# Editing a minibinder against an anti-sigma factor antagonist

The target is an anti-sigma factor antagonist, a type of protein that helps regulate bacterial transcription. Its binding site is a mostly helical, hydrophobic surface, bordered by serines and positively charged side chains.

Target sequence: MSLKIEKKNEGTKDTVFLTGRLDTATAPELDTFAEKELLNTQELVLDFTGLEYISSAGLRVILKMQKFMNVKGTMKLIHVSDIIQDVFDITGFADILSIE

Starting binder, 93 residues: MNKYEKDYYKHKEEDIEEFDELEEKGMDISKLLDAYYEAKKKGETKLTEIIRDILIYNYLYIVAKEEDGLLEIEDLSEEGLENFKEMKEIFNE

Co-folded model of the target and the binder:
Amino acid sequence: MSLKIEKKNEGTKDTVFLTGRLDTATAPELDTFAEKELLNTQELVLDFTGLEYISSAGLRVILKMQKFMNVKGTMKLIHVSDIIQDVFDITGFADILSIE
Amino acid sequence: MNKYEKDYYKHKEEDIEEFDELEEKGMDISKLLDAYYEAKKKGETKLTEIIRDILIYNYLYIVAKEEDGLLEIEDLSEEGLENFKEMKEIFNE
Repeated sequence: MSLKIEKKNEGTKDTVFLTGRLDTATAPELDTFAEKELLNTQELVLDFTGLEYISSAGLRVILKMQKFMNVKGTMKLIHVSDIIQDVFDITGFADILSIE
Repeated sequence: MNKYEKDYYKHKEEDIEEFDELEEKGMDISKLLDAYYEAKKKGETKLTEIIRDILIYNYLYIVAKEEDGLLEIEDLSEEGLENFKEMKEIFNE
């Protein structure tokens, strides 16, 4: 598999570390993970340190996660690479997401 | 059916909602096309691949909305028609 997903739980805060590629083949893994592992999460941090690539399928899952968190808490993205930041800027996703 | 079509139609409702939201926030397809060709010219392969993927999904978004009766391609602006044509060519590469 070309995507590794790890979670650090601190009460109602979860930090999720993404490593590898978030693409058409791997996006379902993150989608399933969010549905099963983040049900009680109120503060979600997505750590992009190891994320090398994101496709439209990956962006779809990130947006779905943002919409899900909007109703119960917060989500923010940290350590977004310059390449992925450029993608977020070009697409307008930077206006939807909380990126530090 | 290629992998983009399979993935798009599997998640069609979510993809339509995503792209409707991006249009509301002011996503500029002409700017995205410019970025694509600039990245390609500079040899920025990873960025080119990412932008190409997004352009293909934009094409499929327009096709899906026409199929659902939510827009007529003939009613797009002159710029919109040019962008749709270019995205269609990219999709068929």

All structures and outcomes here are computed rather than measured, with each effect judged by comparing predicted interfaces. Every design is made from the running best, initially the starting binder.

## Design 1: D15Q/D53Y

Which direction does affinity for the target move with D15Q/D53Y?

Result: Sharply downward, the prediction says.

Binder Asp15, in helix 1, forms a salt bridge with target Arg60, while Asp53, in helix 3, hydrogen-bonds to the side chain and backbone of target Ser56. The variant cannot be placed reliably on the target. Losing either carboxylate could be responsible, and both edits are dropped.

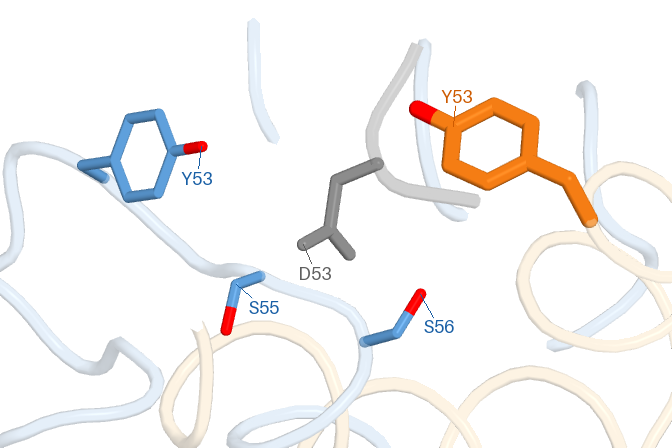
D53Y overlaid on the earlier pose, with the old side chain gray, the new one orange, and target Tyr53, Ser55 and Ser56 blue. The close-ups each come from a single predicted structure, whose polar contacts are dashed; the text counts only contacts that most of the models share.

## Design 2: E14S/I54E

Can E14S/I54E be regarded as beneficial for engaging the target?

Result: No, it is predicted to be highly detrimental.

Binder Glu14 only grazes the target, but Ile54 rests against target Leu59 and Thr91. No dependable binding arrangement emerges after the edits, plausibly because burying a charge on that largely nonpolar patch is costly. The starting binder stays.

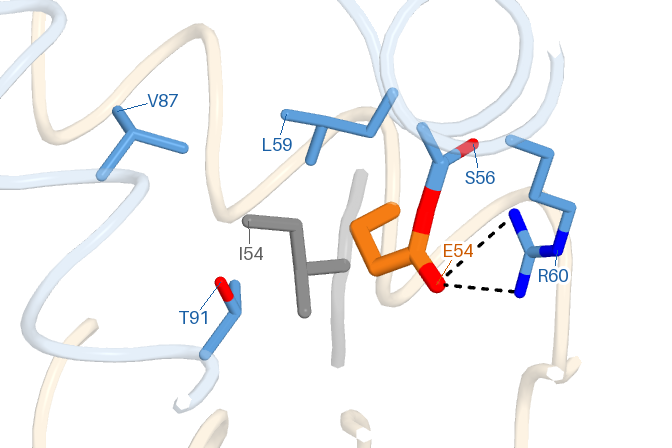
I54E near target Leu59, Val87 and Thr91.

## Design 3: K46E/I54F

How does K46E/I54F change affinity for the target?

Result: It lowers the predicted affinity.

Binder Lys46 lightly touches target Glu52, so a glutamate there might be repelled. Phenylalanine keeps binder position 54 hydrophobic but adds bulk. With the variant's placement uncertain, the two effects cannot be separated, and neither edit is kept.

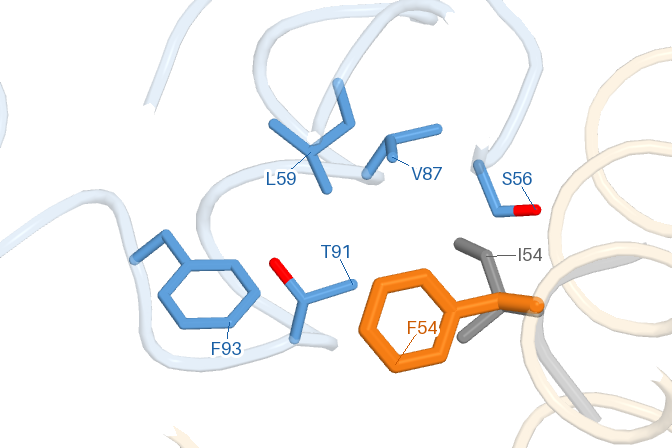
I54F near target Leu59, Thr91 and Phe93.

## Design 4: L22W/E49I

In what direction, if any, would L22W/E49I move binding?

Result: Downward, as modelled.

Binder Leu22 lies against target Phe93, and binder Glu49 pairs with target Arg21 while touching target Tyr53. Isoleucine cannot make that salt bridge, and tryptophan may be too large, although there is no trustworthy pose to confirm either explanation. Both edits are discarded.

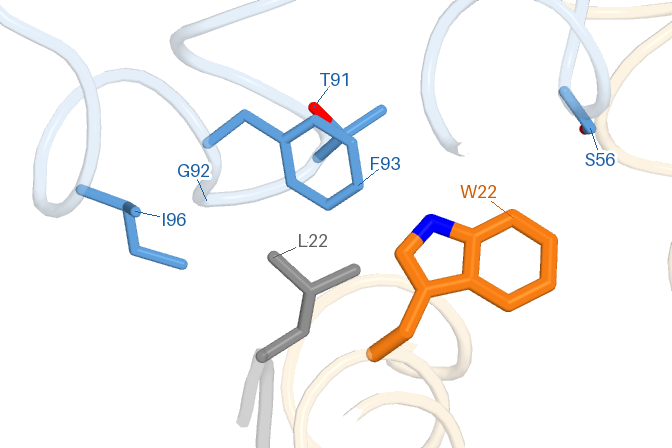
L22W near target Gly92, Phe93 and Ile96.

## Design 5: L22G/D53H

Is binding preserved, improved or reduced following L22G/D53H?

Result: Predicted binding is reduced.

Glycine removes the binder side chain that meets target Phe93 and may loosen helix 1. Histidine replaces the aspartate that hydrogen-bonds to target Ser56. Either could explain why the variant finds no convincing position, and the running best is unchanged.

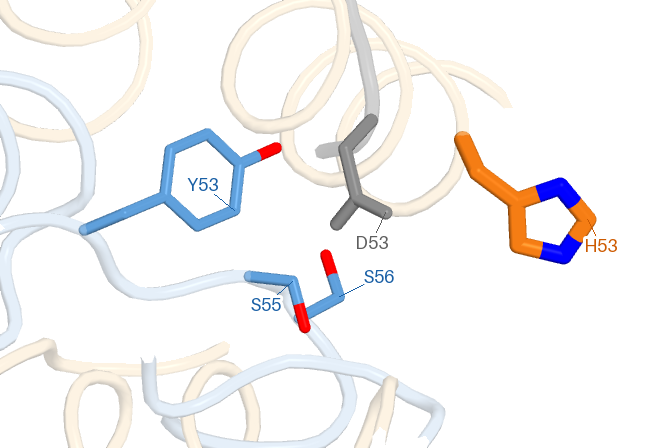
D53H overlaid on the earlier pose, beside target Tyr53, Ser55 and Ser56.

## Design 6: E17Q/E18M

Weaker or stronger: the binder with E17Q/E18M?

Result: Much stronger, by prediction.

Binder Glu18 sits against target Arg60, Leu63 and Phe93, a mostly greasy setting for a charge. Met18 keeps those neighbours and also reaches target Leu59. Binder position 17 goes from no lasting contact to brushing target Lys67. The flexible, nonpolar methionine is the likelier contributor, though it is not tested alone. This design becomes the running best.

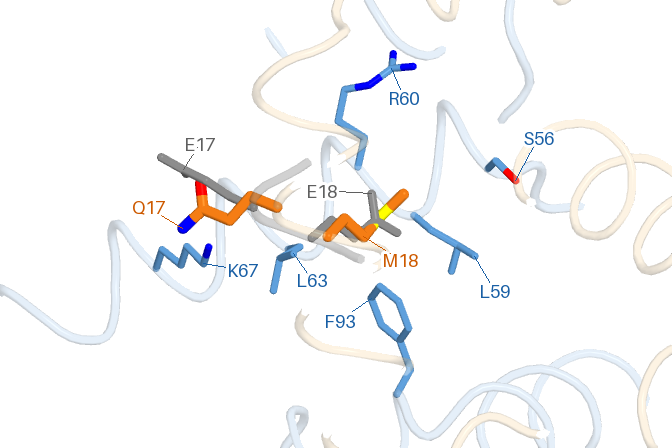
E17Q/E18M with target Leu59, Arg60, Leu63, Lys67 and Phe93.

## Design 7: M18V/I54Y

Which way does affinity move with M18V/I54Y?

Result: Computed affinity moves steeply downward.

Of Met18's target partners, the shorter Val18 retains only Leu63. Binder Tyr54 keeps target Leu59 and Thr91 and adds Ser55, Ser56 and Val87. Those extra contacts may not offset a gap at position 18, or the hydroxyl may itself be unwelcome. Neither edit is retained.

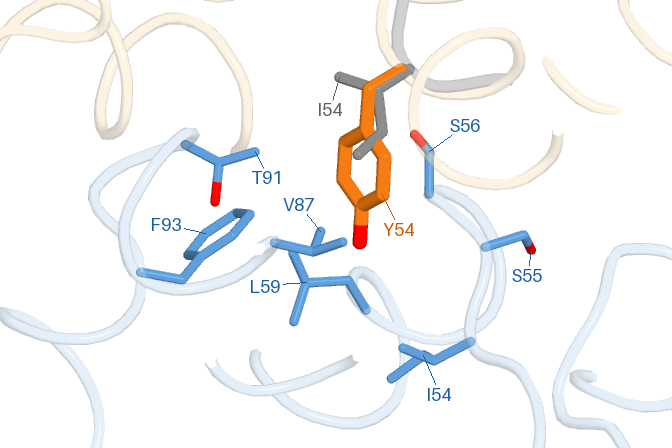
I54Y among target Ser55, Ser56, Leu59, Val87 and Thr91.

## Design 8: K46T/I51L/I54F

Does K46T/I51L/I54F benefit engagement of the target?

Result: Yes, it is predicted to be beneficial.

Binder position 46 trades target Glu52 for Ile83, Leu51 gains a faint contact with target Ile90, and Phe54 covers target Leu59 and Thr91 as isoleucine did. Binder Leu22 also picks up target Gly92. Fuller hydrophobic packing may explain the gain. I54F also appears in the unfavourable design 3, so the accompanying residues evidently matter. All three edits join the running best.

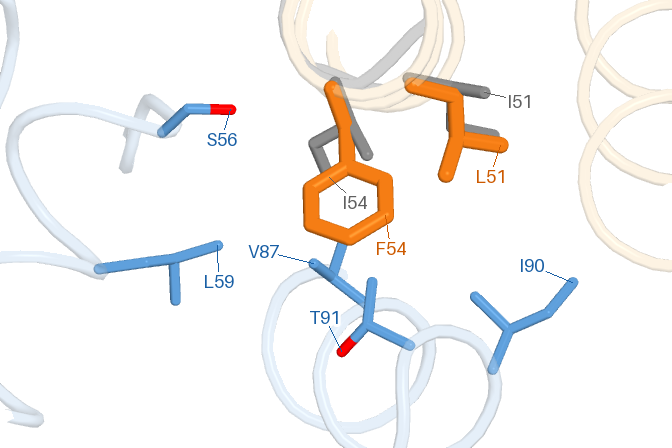
I51L/I54F with target Leu59, Val87, Ile90 and Thr91.

## Design 9: E21W/D53H

What does E21W/D53H do to affinity?

Result: It is expected to lower it greatly.

Binder Trp21 lies against target Leu63, Lys67 and Ile96 but gives up glutamate's salt bridge to Lys67. Binder His53 only skims target Ser56, without aspartate's hydrogen bonds. New contacts elsewhere, including a salt bridge from binder Glu14 to target Lys64, apparently cannot compensate. The edits are dropped.

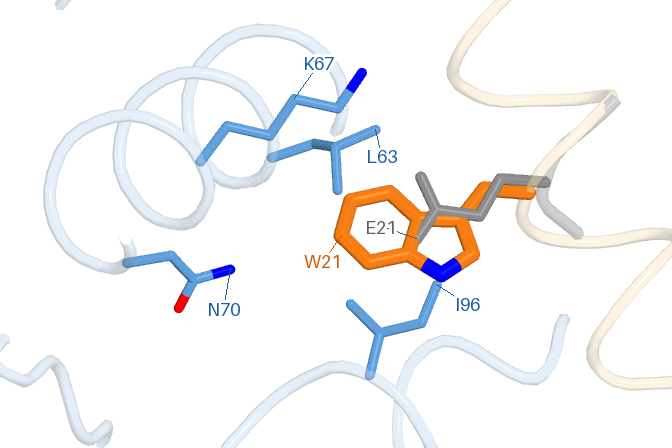
E21W beside target Leu63, Lys67 and Ile96.

## Design 10: H11D/I50K

In what direction, if any, would H11D/I50K shift binding?

Result: Far downward, according to the prediction.

Binder His11 hydrogen-bonds to target Arg60, and Ile50 nestles against target Tyr53 and Val87. The edited binder has no reliable pose. A charged lysine in that hydrophobic spot is a plausible cause, as is losing the histidine. The running best stands.

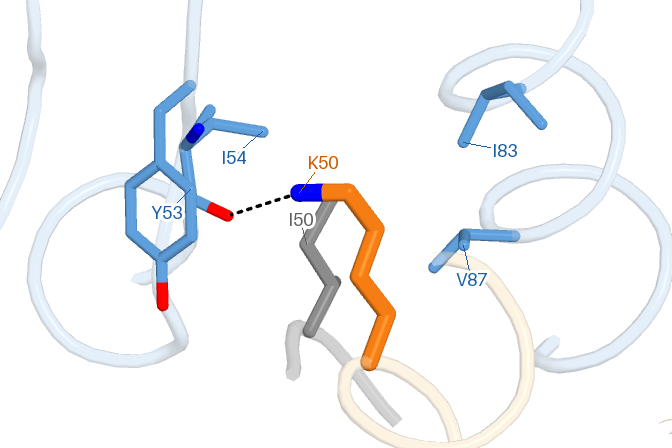
I50K near target Tyr53, Ile83 and Val87.

## Design 11: E14A/D53H/F54Y

Does E14A/D53H/F54Y preserve, improve or reduce binding?

Result: Modelled binding is greatly reduced.

Binder Ala14 still touches target Arg60, and Tyr54 still meets target Leu59 and Thr91. The clearest change is at binder His53, which stays against target Ser55 but lacks the hydrogen bonds to Ser56. Burying tyrosine's hydroxyl could add a penalty. None of these edits is kept.

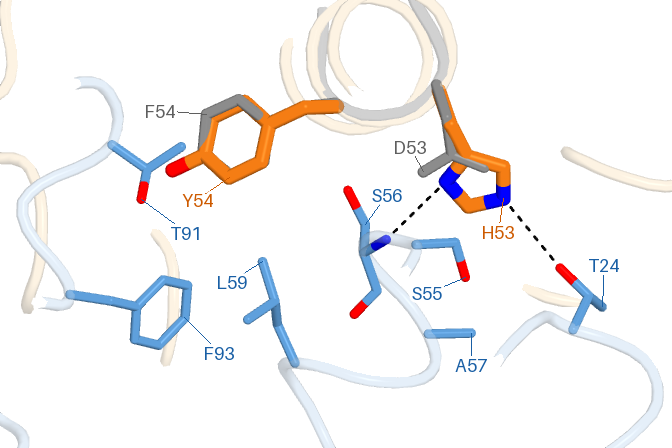
D53H/F54Y with target Ser55, Ser56, Leu59 and Thr91.

## Design 12: L32V/N83Q

Weaker or stronger: the binder with L32V/N83Q?

Result: Neither; predicted binding is about the same.

In binder helix 2, valine touches target Ile90 just as Leu32 does. Binder position 83, in helix 4, has no persistent target contact either way. Binder Ala35 and Leu51 settle against Ile90 without evident benefit, and the edits are not carried forward.

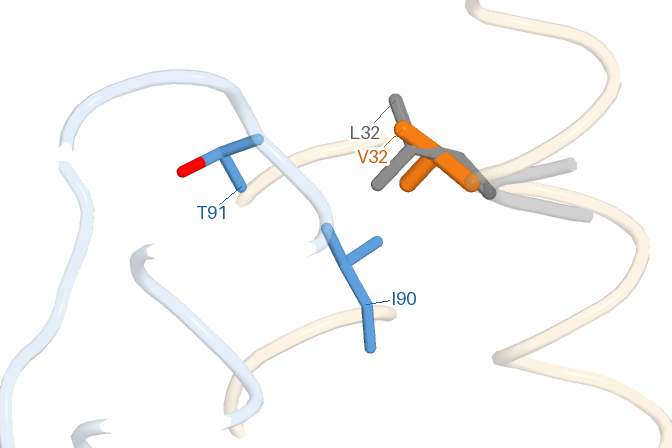
L32V beside target Ile90 and Thr91.

## Design 13: M18W/I50E

Which direction does affinity take with M18W/I50E?

Result: Strongly downward, as computed.

Binder Trp18 holds target Leu63 and Phe93 but loses methionine's contacts with Leu59 and Arg60, suggesting that the rigid ring fits poorly. Binder Glu50 remains against target Tyr53 and Val87, where its charge probably pays for shedding water. Both edits are set aside.

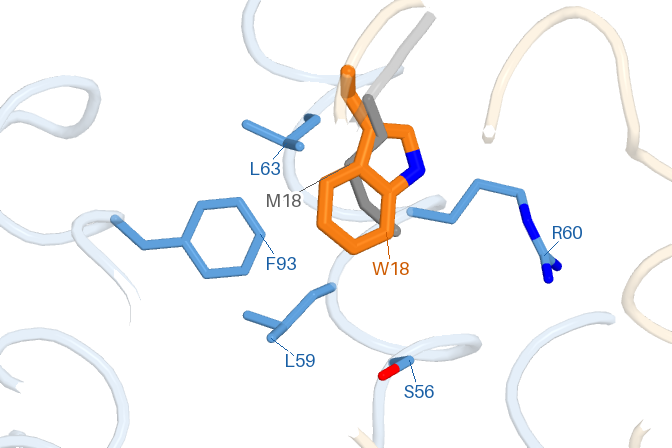
M18W with target Leu59, Arg60, Leu63 and Phe93.

## Design 14: H11E/M18I

Can H11E/M18I be considered beneficial for binding?

Result: No, the predicted harm is large.

Binder Glu11 loses histidine's hold on target Arg60 despite its complementary charge, and binder Asp7's salt bridge to that arginine also disappears. Binder Ile18 touches target Leu63 and Lys64 but misses Leu59, Arg60 and Phe93. Like valine, it branches near the backbone and may lack methionine's reach. Neither edit is adopted.

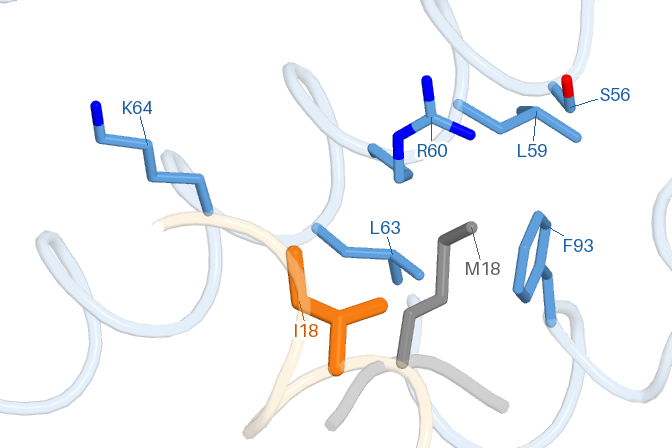
M18I with target Leu59, Leu63, Lys64 and Phe93.

## Design 15: D7E/L47V/D53Y

How does D7E/L47V/D53Y alter affinity?

Result: It lowers the expected affinity by a wide margin.

Binder Glu7 preserves the salt bridge to target Arg60, and Val47 still meets target Ile83. Binder Tyr53, however, loses the hydrogen bonds to target Ser56. The binder shifts and sheds other contacts, including His11's hydrogen bond to Arg60. Replacing Asp53 seems the likeliest cause, and the running best is unchanged.

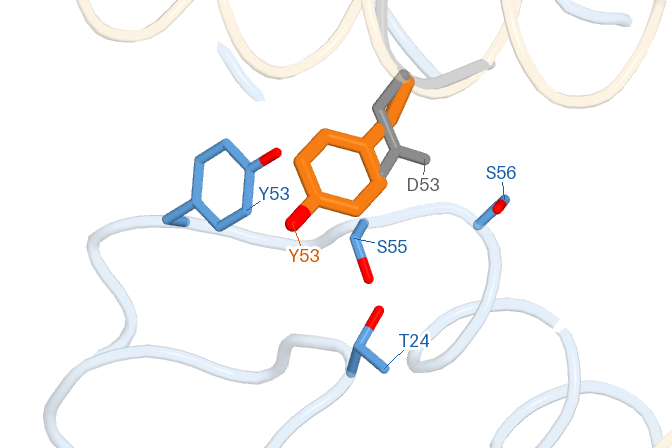
D53Y near target Thr24, Tyr53, Ser55 and Ser56.

## Design 16: L22P/I50E

Which way, if any, would L22P/I50E move binding?

Result: A long way downward, in the prediction.

Binder Pro22 keeps target Phe93 but loses Gly92, and neighbouring Glu21 loses its salt bridge to target Lys67, perhaps because proline distorts the helix. Binder Glu50 again puts a charge against target Tyr53 and Val87. Both edits are discarded.

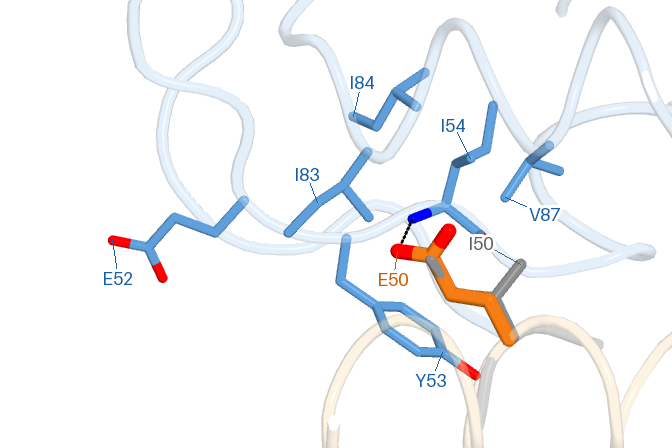
I50E among target Tyr53, Ile83 and Val87.

## Design 17: Y8F/L32I

Is binding preserved, improved or reduced following Y8F/L32I?

Result: Predicted binding is improved.

Binder Ile32 keeps leucine's contact with target Ile90 and adds Thr91. Binder Phe8 just brushes target Arg60, whereas tyrosine has no consistent contact. A closer fit at position 32 is a reasonable explanation, but the edits are not separated. Both enter the running best.

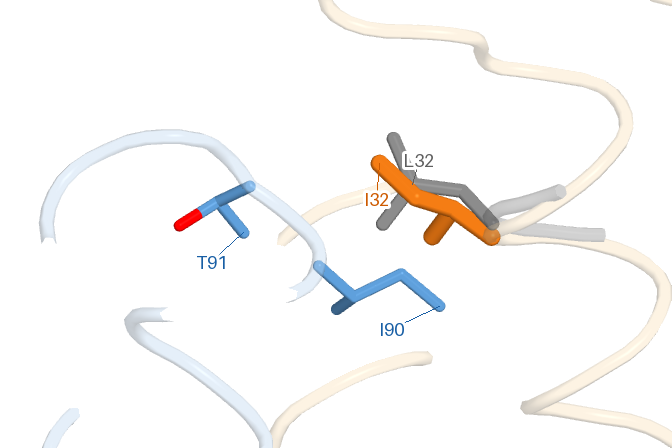
L32I against target Ile90 and Thr91.

## The overall best design

Design 17 is the overall best, carrying Y8F/E17Q/E18M/L32I/K46T/I51L/I54F. Its interface is modelled with confidence, and its predicted binding is far better than that of the start.

Final sequence: MNKYEKDFYKHKEEDIQMFDELEEKGMDISKILDAYYEAKKKGETTLTEILRDFLIYNYLYIVAKEEDGLLEIEDLSEEGLENFKEMKEIFNE

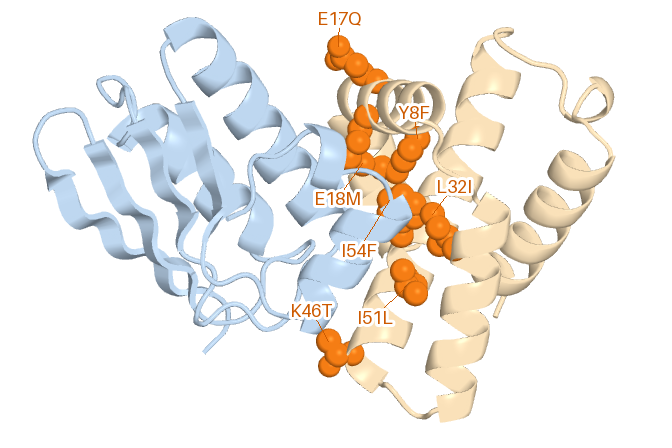
The final complex, with the target pale blue, the binder pale orange, and side chains that differ from the start as orange spheres.

## What this target wants from a binder

Because the edits come in groups, preferences at single positions are inferences.

The predictions favor a well-fitted hydrophobic centre. At binder position 18, long, flexible methionine spans target Leu59, Leu63 and Phe93. Binder Ile50 covers target Tyr53 and Val87, and Phe54, accompanied by Thr46 and Leu51, covers target Leu59 and Thr91. Binder Leu22 and Ile32 extend this nonpolar surface over target Phe93 and Ile90.

Around that centre, they favor specific polar partners: binder Asp53 for target Ser56; binder Asp7, His11 and Asp15 for target Arg60; binder Glu21 for target Lys67; and binder Glu49 for target Arg21.

They disfavor binders with a charge at position 50 or 54, tyrosine at 54, a ring in place of Asp53, or glycine, proline or tryptophan at 22. At position 18, designs with valine, isoleucine or tryptophan all fare poorly, suggesting that a side chain there needs a suitable shape as well as hydrophobicity.